# Mutations in a minibinder against a PfkB carbohydrate kinase domain protein

The target is a carbohydrate kinase PfkB domain-containing protein from Candidatus Acetothermia bacterium.

Target sequence: MAGLPAKSEQEIIQAGQHALDKGVEICLISHDITGDLLITRDGVWDLQARVPLSKFKNLVGADDALVGAFLYRLSEGDDVLEAVRFGMAAAIASAEIEPKMCLSKPAIELEMEQVEIVRKEGG

Starting binder sequence: PSLMERIQRAFAEIDRMSLEEARRAYERLLREPSRNKMLRRSALLHLPRKLYPNEPVTILRVENLEVRIIRRPGTTIYIIRFIPGRRRPQ

Backbone model:
């Protein structure tokens, strides 16, 4: 067990779904925004940036920026998928260009088109 | 400076803090709302990396949300639920 199944995507998904059975509403699994998973009662979604990884200049804190923006939109009552799109857009903006980047709502909204959310049916 | 520059500066400042300074900053940020809600939440997610580097699980409660953060090599798991019966914070 310890050396093999922990890396399986399917086992990660099952663990997240098990947490939902215990009254958890949302599970987000992050690999520094390079292949993140969102798991809810409504499904499992793969979260990807359309921007090539070579355009990322600084990944330090990108997941912190993702979740900070995600939690903000969730606390406002926003739809979970829209909130996670906003979070991913913030992380992309954070990673691309630091000194000149303006992380405002308009700047984040421009990056929302670079987020792909793909439903993973049947697990 | 841009919001992103402010966030990155906050991360750098946190990384340079003594543990005592970081603990006081963490406690302050947990108690007090901020006009820049994204900056506050980003800092609240970053501070436990410094304060609790040997603890794989952190529980963060912000407004009407509880977040359990499980840090592993190469992977971080965020388990989020709405706190029942809690009004949206101001």
């Amino acid at each position: 067990m310890a050396g093999l199944p922990a890396k399986s995507e399917q086992e990660i998904i099952q663990a997240g779904q098990h947490a939902l059975d215990k009254g958890v509403e949302i599970c987000l699994i992050s690999h520094d925004i390079t292949g993140d998973l969102l798991i809810t009662r409504d499904g499992v979604w793969d979260l990807q940036a359309r921007v090539p990884l070579s355009k990322f200049k600084n990944l330090v804190g990108a997941d912190d920026a993702l979740v900070g923006a995600f939690l903000y939109r969730l606390s406002e009552g926003d739809d979970v998928l829209e909130a996670v799109r906003f979070g991913m857009a913030a992380a992309i903006a954070s990673a691309e260009i630091e000194p000149k980047m303006c992380l405002s709502k308009p700047a984040i909204e421009l990056e929302m088109e670079q987020v792909e959310i793909v439903r993973k049916e049947g697990g | 400076p841009s919001l992103m520059e402010r966030i990155q500066r906050a991360f750098a400042e946190i990384d340079r803090m003594s543990l005592e300074e970081a603990r006081r900053a963490y406690e302050r940020l947990l108690r007090e709302p901020s006009r820049n809600k994204m900056l506050r939440r980003s800092a609240l997610l970053h501070l436990p990396r410094k304060l609790y580097p040997n603890e794989p699980v952190t529980i963060l409660r912000v407004e009407n949300l509880e977040v359990r953060i499980i840090r592993r090599p190469g992977t971080t798991i965020y388990i989020i639920r709405f706190i029942p019966g809690r009004r949206r914070p101001q």

All structures are computed, and every binding outcome is a prediction from the modelled interface rather than a measurement.

## Step 1: tyrosine in place of Arg71

The starting design is the first template, and its Arg71, on strand 2, only grazes target Asp64. In a word, the prediction for tyrosine here is worse. Tyr71 finds no steady contact, and binder Tyr78 loses its hydrogen bond to target Asp63. These neighbouring aspartates probably favor a positive charge nearby.

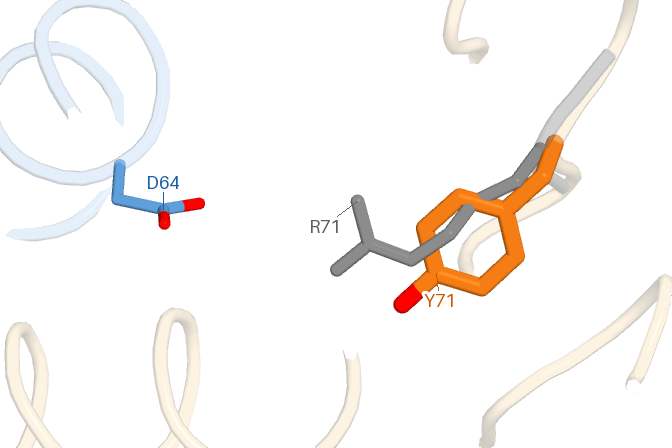
Tyrosine (orange) in place of Arg71 (gray), with target Asp64 (blue). Throughout, dashed lines are the polar contacts of just the one model drawn; the text goes by what most predictions agree on, which may be fewer bonds.

## Step 2: methionine in place of Glu63, lysine in place of Arg88

Both original loop residues hydrogen-bond to target Ser75, and Arg88 also forms a salt bridge with target Glu76. Introduced into the template, the pair produces a large loss in predicted binding. Met63 has no stable partner, Lys88 scarcely reaches Glu76, and the binder shifts. Lost polar anchoring may be responsible, though neither mutation is tested alone.

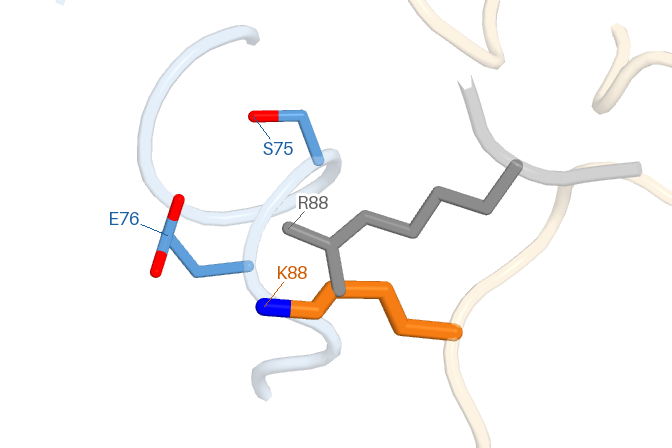
Lysine in place of Arg88, with target Ser75 and Glu76 and the old binder overlaid on the new pose.

## Step 3: tyrosine in place of Leu3, leucine in place of Ile79

Leu3, on helix 1, brushes target Leu103, while Ile79, on strand 3, rests against target Val24. Together the mutations are likely an improvement, and the variant becomes the template. Tyr3 only skims target Ile108, whereas Leu79 contacts target Ala19, Val24 and Cys27. Binder Phe82 gains a backbone hydrogen bond to target Glu25. Fuller nonpolar packing along the strand is a plausible cause, but this step cannot separate the mutations.

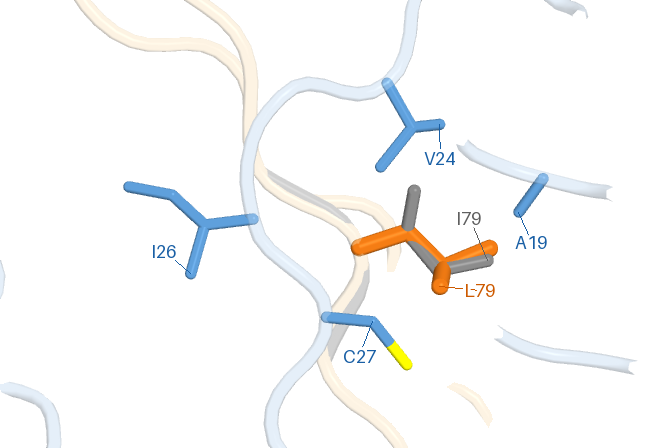
Leucine in place of Ile79, with target Ala19, Val24, Ile26 and Cys27.

## Step 4: histidine in place of Leu79

Leu79 covers target Ala19, Val24 and Cys27. Compared with the template, the histidine variant is predicted to bind equivalently and is not adopted. His79 reaches the same residues, suggesting that covering this patch matters more than strictly aliphatic chemistry.

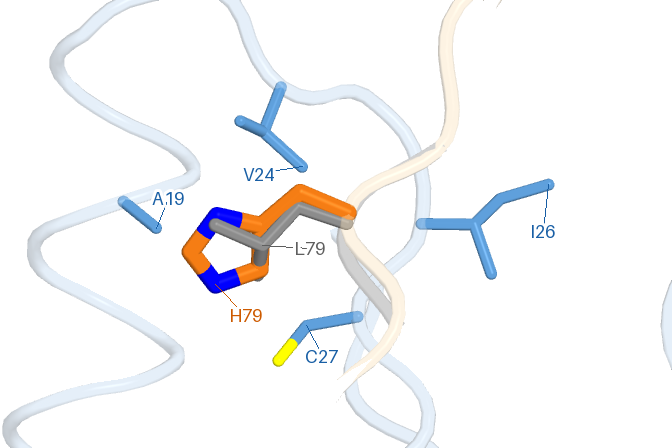
Histidine in place of Leu79, with target Ala19, Val24, Ile26 and Cys27.

## Step 5: tyrosine in place of Phe11, arginine in place of Tyr78

Phe11, on helix 1, lies against target Gly61 and Asp64. Tyr78, on strand 3, pairs with the backbone of target Leu28, contacts Leu28 and Val67, and can hydrogen-bond to Asp63. The computed verdict, in a word, is worse. Arg78 keeps the pairing and packing and forms a salt bridge with Asp63, but Tyr11 disengages and binder Met4 leaves target Ala90 and Ser94. Loosening of helix 1 may outweigh the new bridge, although the mutations' separate effects are unknown.

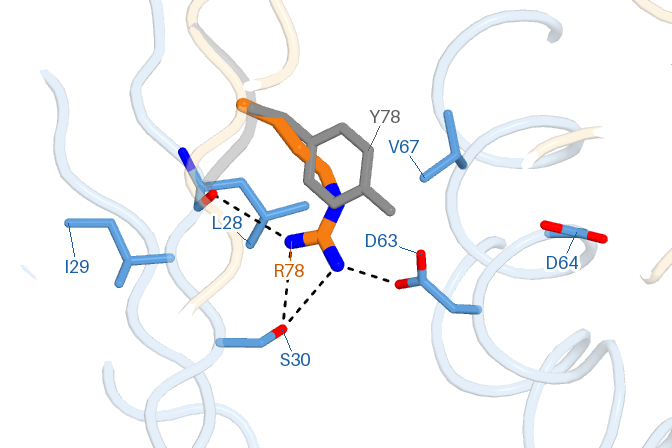
Arginine in place of Tyr78, with target residues including Leu28, Ser30, Asp63 and Val67.

## Step 6: glutamate in place of Thr76

Thr76, on strand 3, pairs backbone to backbone with target Ser30. Placed in the template, glutamate produces a loss in modelled binding. The pairing survives, but the carboxylate lies near target Asp63, and binder helix 3 sheds contacts. Charge repulsion and the loss of a strand-favoring, β-branched residue may both contribute.

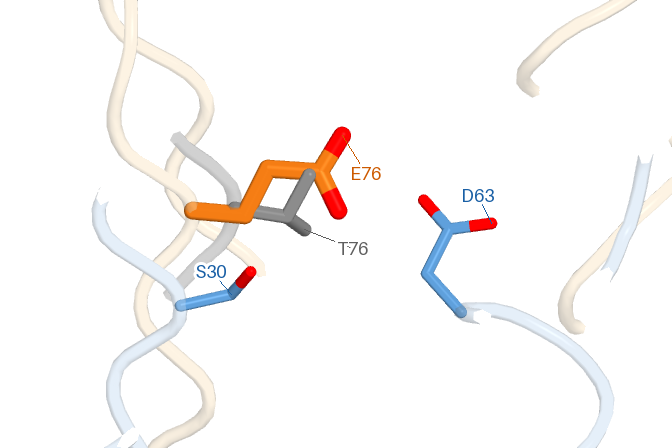
Glutamate in place of Thr76, with target Ser30 and Asp63.

## Step 7: arginine in place of Pro89

Pro89, in the binder's C-terminal loop, touches target Gly77. The mutation is likely neutral, and the template stands. Arg89 makes no lasting contact, so the proline's contact appears dispensable.

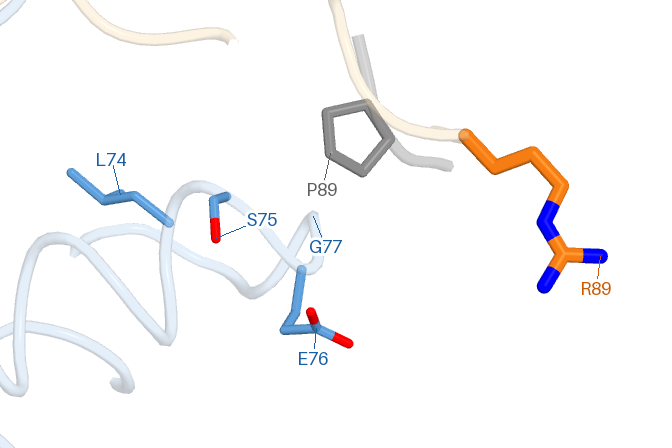
Arginine in place of Pro89, with target Leu74, Ser75, Glu76 and Gly77.

## Step 8: aspartate in place of Ser42

Ser42, on helix 3, lightly touches target Asp64, Ala65 and Gly68. Assessed against the template, the aspartate variant is predicted to bind worse. Asp42 has no steady partner, and binder Lys37 and Met38 lose contact with target Tyr72 and Ala69, respectively. This close approach between helices probably suits a small, uncharged residue, particularly beside Asp64.

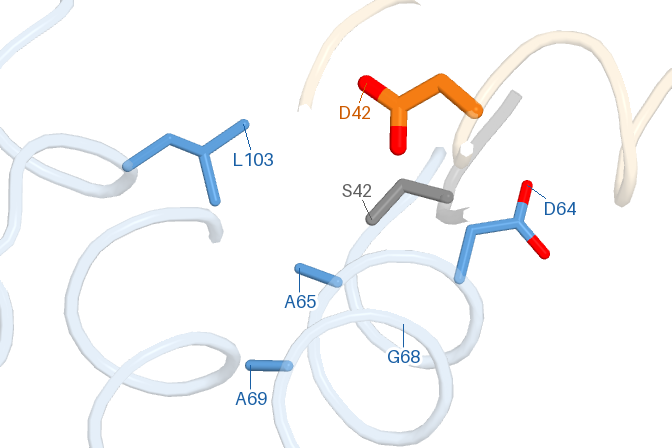
Aspartate in place of Ser42, with target residues including Asp64, Ala65, Gly68 and Ala69.

## Step 9: tryptophan in place of Leu45

Leu45, on helix 3, sits against target Asp64 and Val67. One word sums up the prediction for tryptophan: worse. Trp45 retains both contacts and adds a hydrogen bond to Asp64, but helix 1 contacts rearrange, with binder Met4 leaving target Ser94 and binder Phe11 leaving target Gly61. The indole may be too bulky for a site that fits leucine.

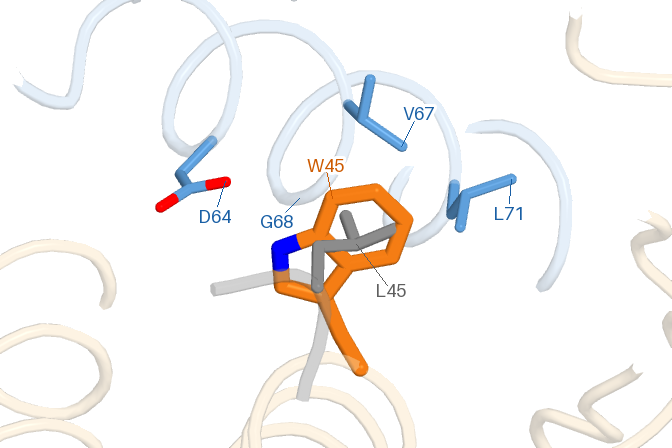
Tryptophan in place of Leu45, with target Asp64, Val67, Gly68 and Leu71.

## Step 10: asparagine in place of Thr76

The template still has Thr76, bonded to the backbone of target Ser30. Introducing asparagine produces a large loss in predicted binding. The binder cannot be placed reliably, so there are no contacts to interpret. Because neutral asparagine and charged glutamate both fare poorly, threonine's preference for a strand conformation is a plausible common explanation.

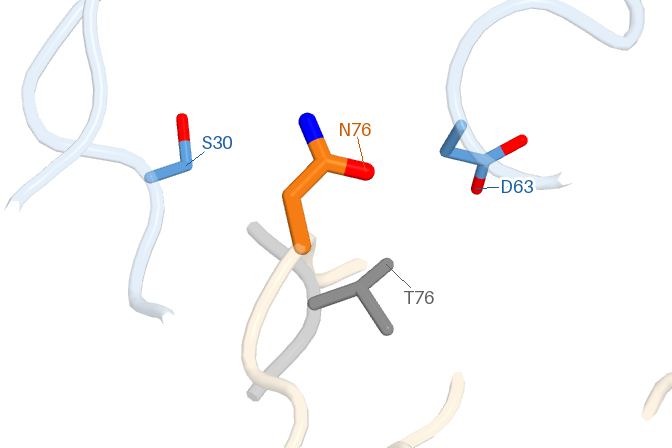
Asparagine in place of Thr76, with target Ser30 and Asp63.

## Step 11: aspartate in place of Gly74

Gly74, in the loop before strand 3, makes marginal contact with target Ser30 and His31. Aspartate likely makes no net difference and is not retained. Asp74 gains a backbone hydrogen bond to His31 while binder Thr75 loses its own bond to that residue, an exchange that may cancel out.

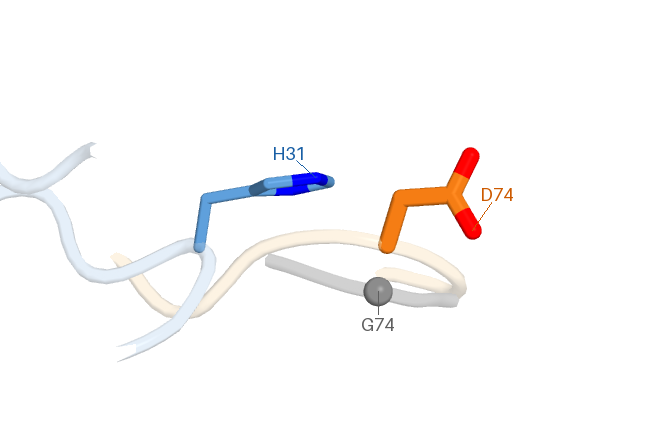
Aspartate in place of Gly74, with target His31.

## Step 12: tyrosine in place of Arg41

Arg41, on helix 3, lies across target Gly68, Leu71 and Tyr72. Set against the template, the tyrosine variant is predicted to bind better and replaces it. Tyr41 keeps these contacts and, in this model, also reaches target Ser75. A rigid aromatic ring probably suits this largely nonpolar surface better than a flexible, charged chain that forms no salt bridge there.

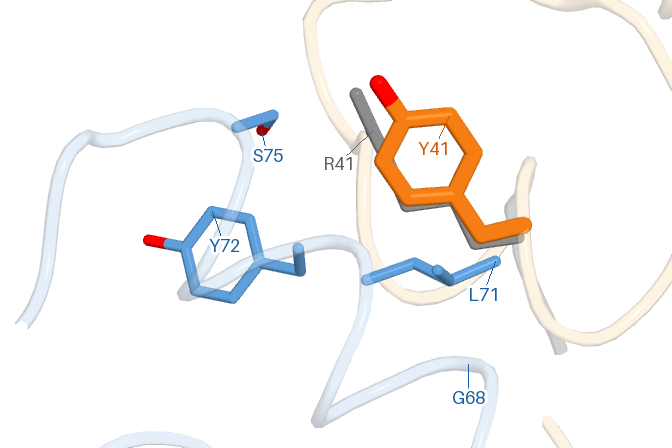
Tyrosine in place of Arg41, with target Gly68, Leu71, Tyr72 and Ser75.

## Step 13: leucine in place of Tyr3

In the current template, Tyr3 on helix 1 touches target Lys105. The predicted effect of restoring leucine is, in a word, better, and the reversion is carried forward. Leu3 has no steady contact, but binder Gln8 hydrogen-bonds to target Asn58 and binder Glu63 settles against target Ser75. Contacts at position 3 do not explain the gain. The result does suggest that Leu79 supplies the benefit in step 3.

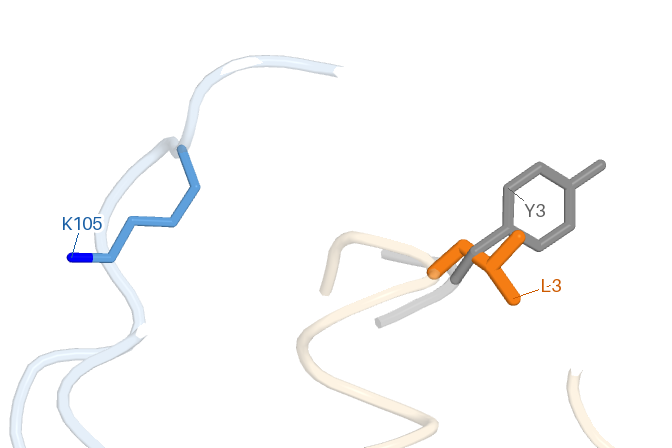
Leucine in place of Tyr3, with target Lys105.

## Step 14: phenylalanine in place of Glu5

Glu5, on helix 1, contacts target Ile97 and hydrogen-bonds to the backbone of target Leu103. Introduced into the template, phenylalanine produces no net change in predicted binding and is not kept. Phe5 merely brushes both residues, implying that these contacts contribute little.

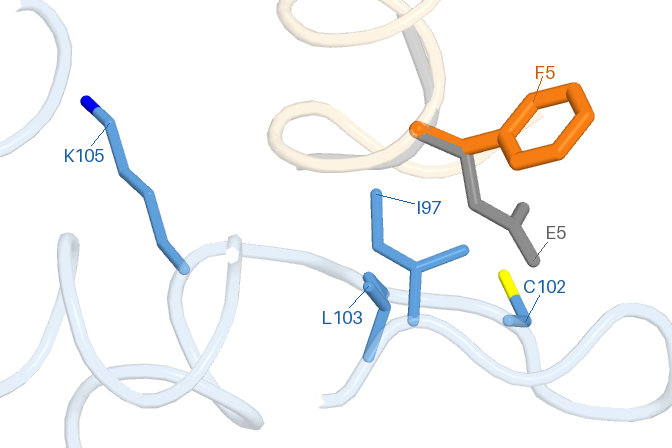
Phenylalanine in place of Glu5, with target Ile97, Cys102, Leu103 and Lys105.

## Step 15: alanine in place of Arg81

Arg81, on strand 3, leans on target Gly23. The truncation is likely neutral, and the template is unchanged. Ala81 only grazes target Gly23, Val24 and Glu25, and binder Phe82 loses its backbone hydrogen bond to Glu25. This end of the strand appears tolerant of small losses.

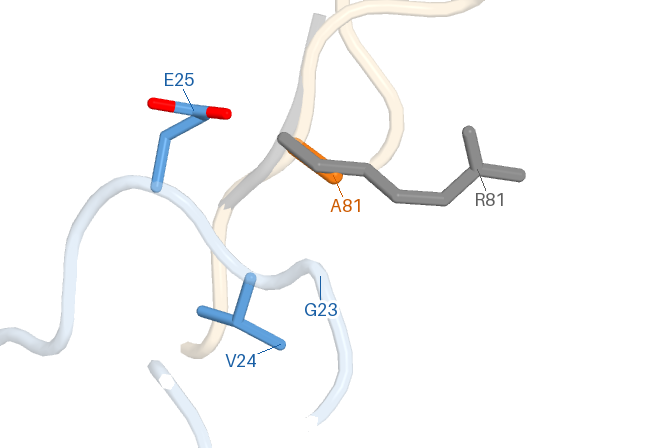
Alanine in place of Arg81, with target Gly23, Val24 and Glu25.

## Step 16: glutamine in place of Leu45

Leu45 of helix 3 still meets target Asp64 and Val67. Measured only in the model against the template, the glutamine variant is predicted to bind far worse. Gln45 touches the same residues, but binder Met4 leaves target Ala90 and binder Gln8 loses its bond to target Asn58. Burying a polar amide is probably costly. Taken with the tryptophan result, this suggests a need for both moderate size and nonpolar character.

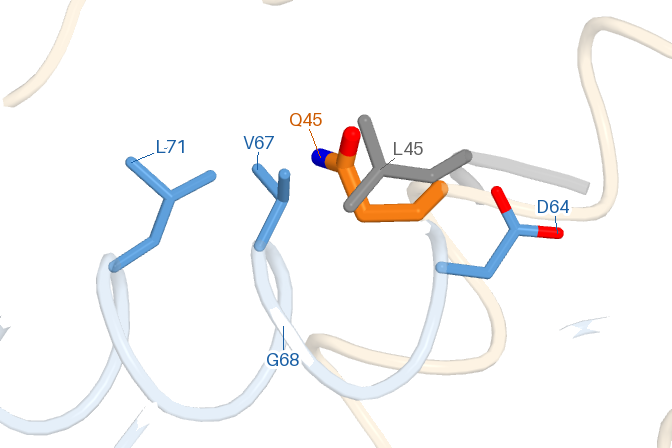
Glutamine in place of Leu45, with target Asp64, Val67, Gly68 and Leu71.

## Step 17: glutamine in place of Ile80

Ile80, on strand 3, pairs with the backbone of target Glu25 and Ile26 and nestles among target Ile26, Phe70 and Leu74. In brief, the prediction for glutamine is far worse. Gln80 loses both pairing and packing, only skimming target Gly23 through Glu25, and contacts rearrange at the strand's other end. The isoleucine probably anchors the strand in a hydrophobic pocket that an amide cannot satisfy.

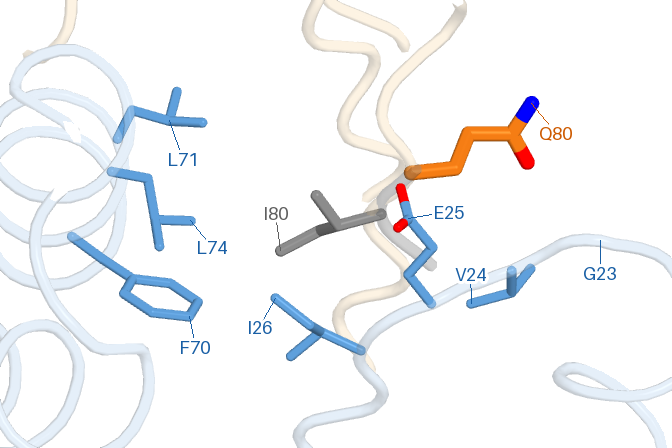
Glutamine in place of Ile80, with target residues including Glu25, Ile26, Phe70 and Leu74.

## Step 18: proline in place of Ser42

Ser42 sits just within reach of target Asp64, Ala65 and Gly68. In the template, proline produces a large loss in computed binding. Pro42 presses against Gly68, the binder moves, and its Gln8 loses hydrogen bonds to target Asn58 and Ser94. Lacking a backbone amide hydrogen, proline probably distorts helix 3.

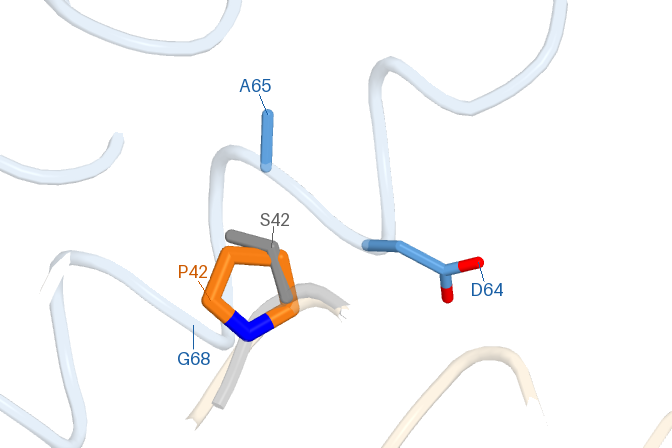
Proline in place of Ser42, with target Asp64, Ala65 and Gly68.

## Step 19: methionine in place of Arg49

Arg49, on helix 3, forms salt bridges with target Asp63 and Asp64. Methionine is likely a setback. Met49 loses both bridges and keeps only slight contact with Asp64, suggesting that a long side chain needs a positive charge to be useful here.

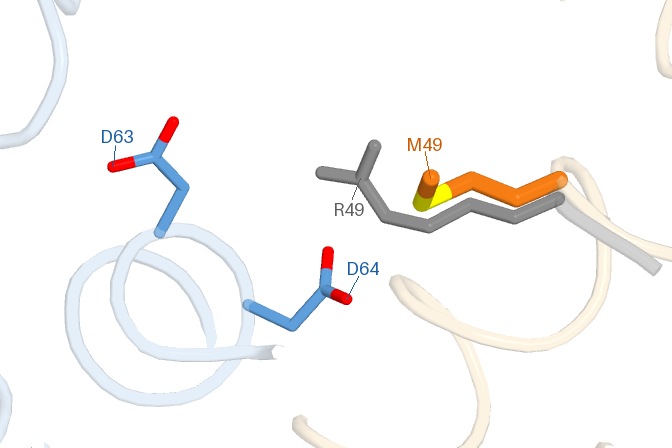
Methionine in place of Arg49, with target Asp63 and Asp64.

## Final design: tyrosine in place of Arg41, leucine in place of Ile79

The best design is the template from step 13, which differs from the start only at these two positions. Its interface is modelled with confidence, and its predicted binding is far better than that of the starting design.

Final binder sequence: PSLMERIQRAFAEIDRMSLEEARRAYERLLREPSRNKMLRYSALLHLPRKLYPNEPVTILRVENLEVRIIRRPGTTIYLIRFIPGRRRPQ

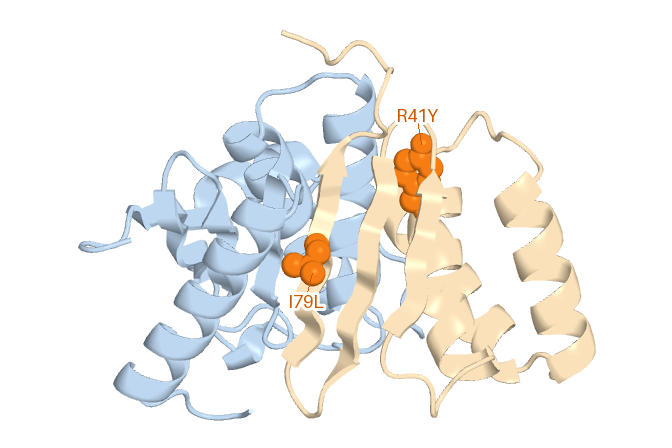
The final complex, with the target in pale blue, the binder in pale orange, and binder Tyr41 and Leu79 as orange spheres.

The predictions favor a binder strand paired with the target backbone from Glu25 to Ser30. Along it, they favor β-branched threonine at position 76, a side chain at 79 that covers target Ala19, Val24 and Cys27 (leucine or histidine), and hydrophobic isoleucine at 80.

On binder helix 3, they favor an aromatic ring at 41, a small, neutral, helix-compatible residue at 42 and a medium-sized aliphatic residue at 45. Arginines at binder positions 49 and 71 complement target Asp63 and Asp64, and both form salt bridges in the final model. Binder Met4, Gln8 and Phe11 often lose contacts in poorer variants, so keeping helix 1 seated also appears useful.

Binder positions 5, 74, 81 and 89 tolerate the mutations tried. The predictions disfavor acidic residues or the removal of arginines near the target's aspartate pair, polar amides at 45, 76 or 80, excess bulk at 45, and proline within helix 3.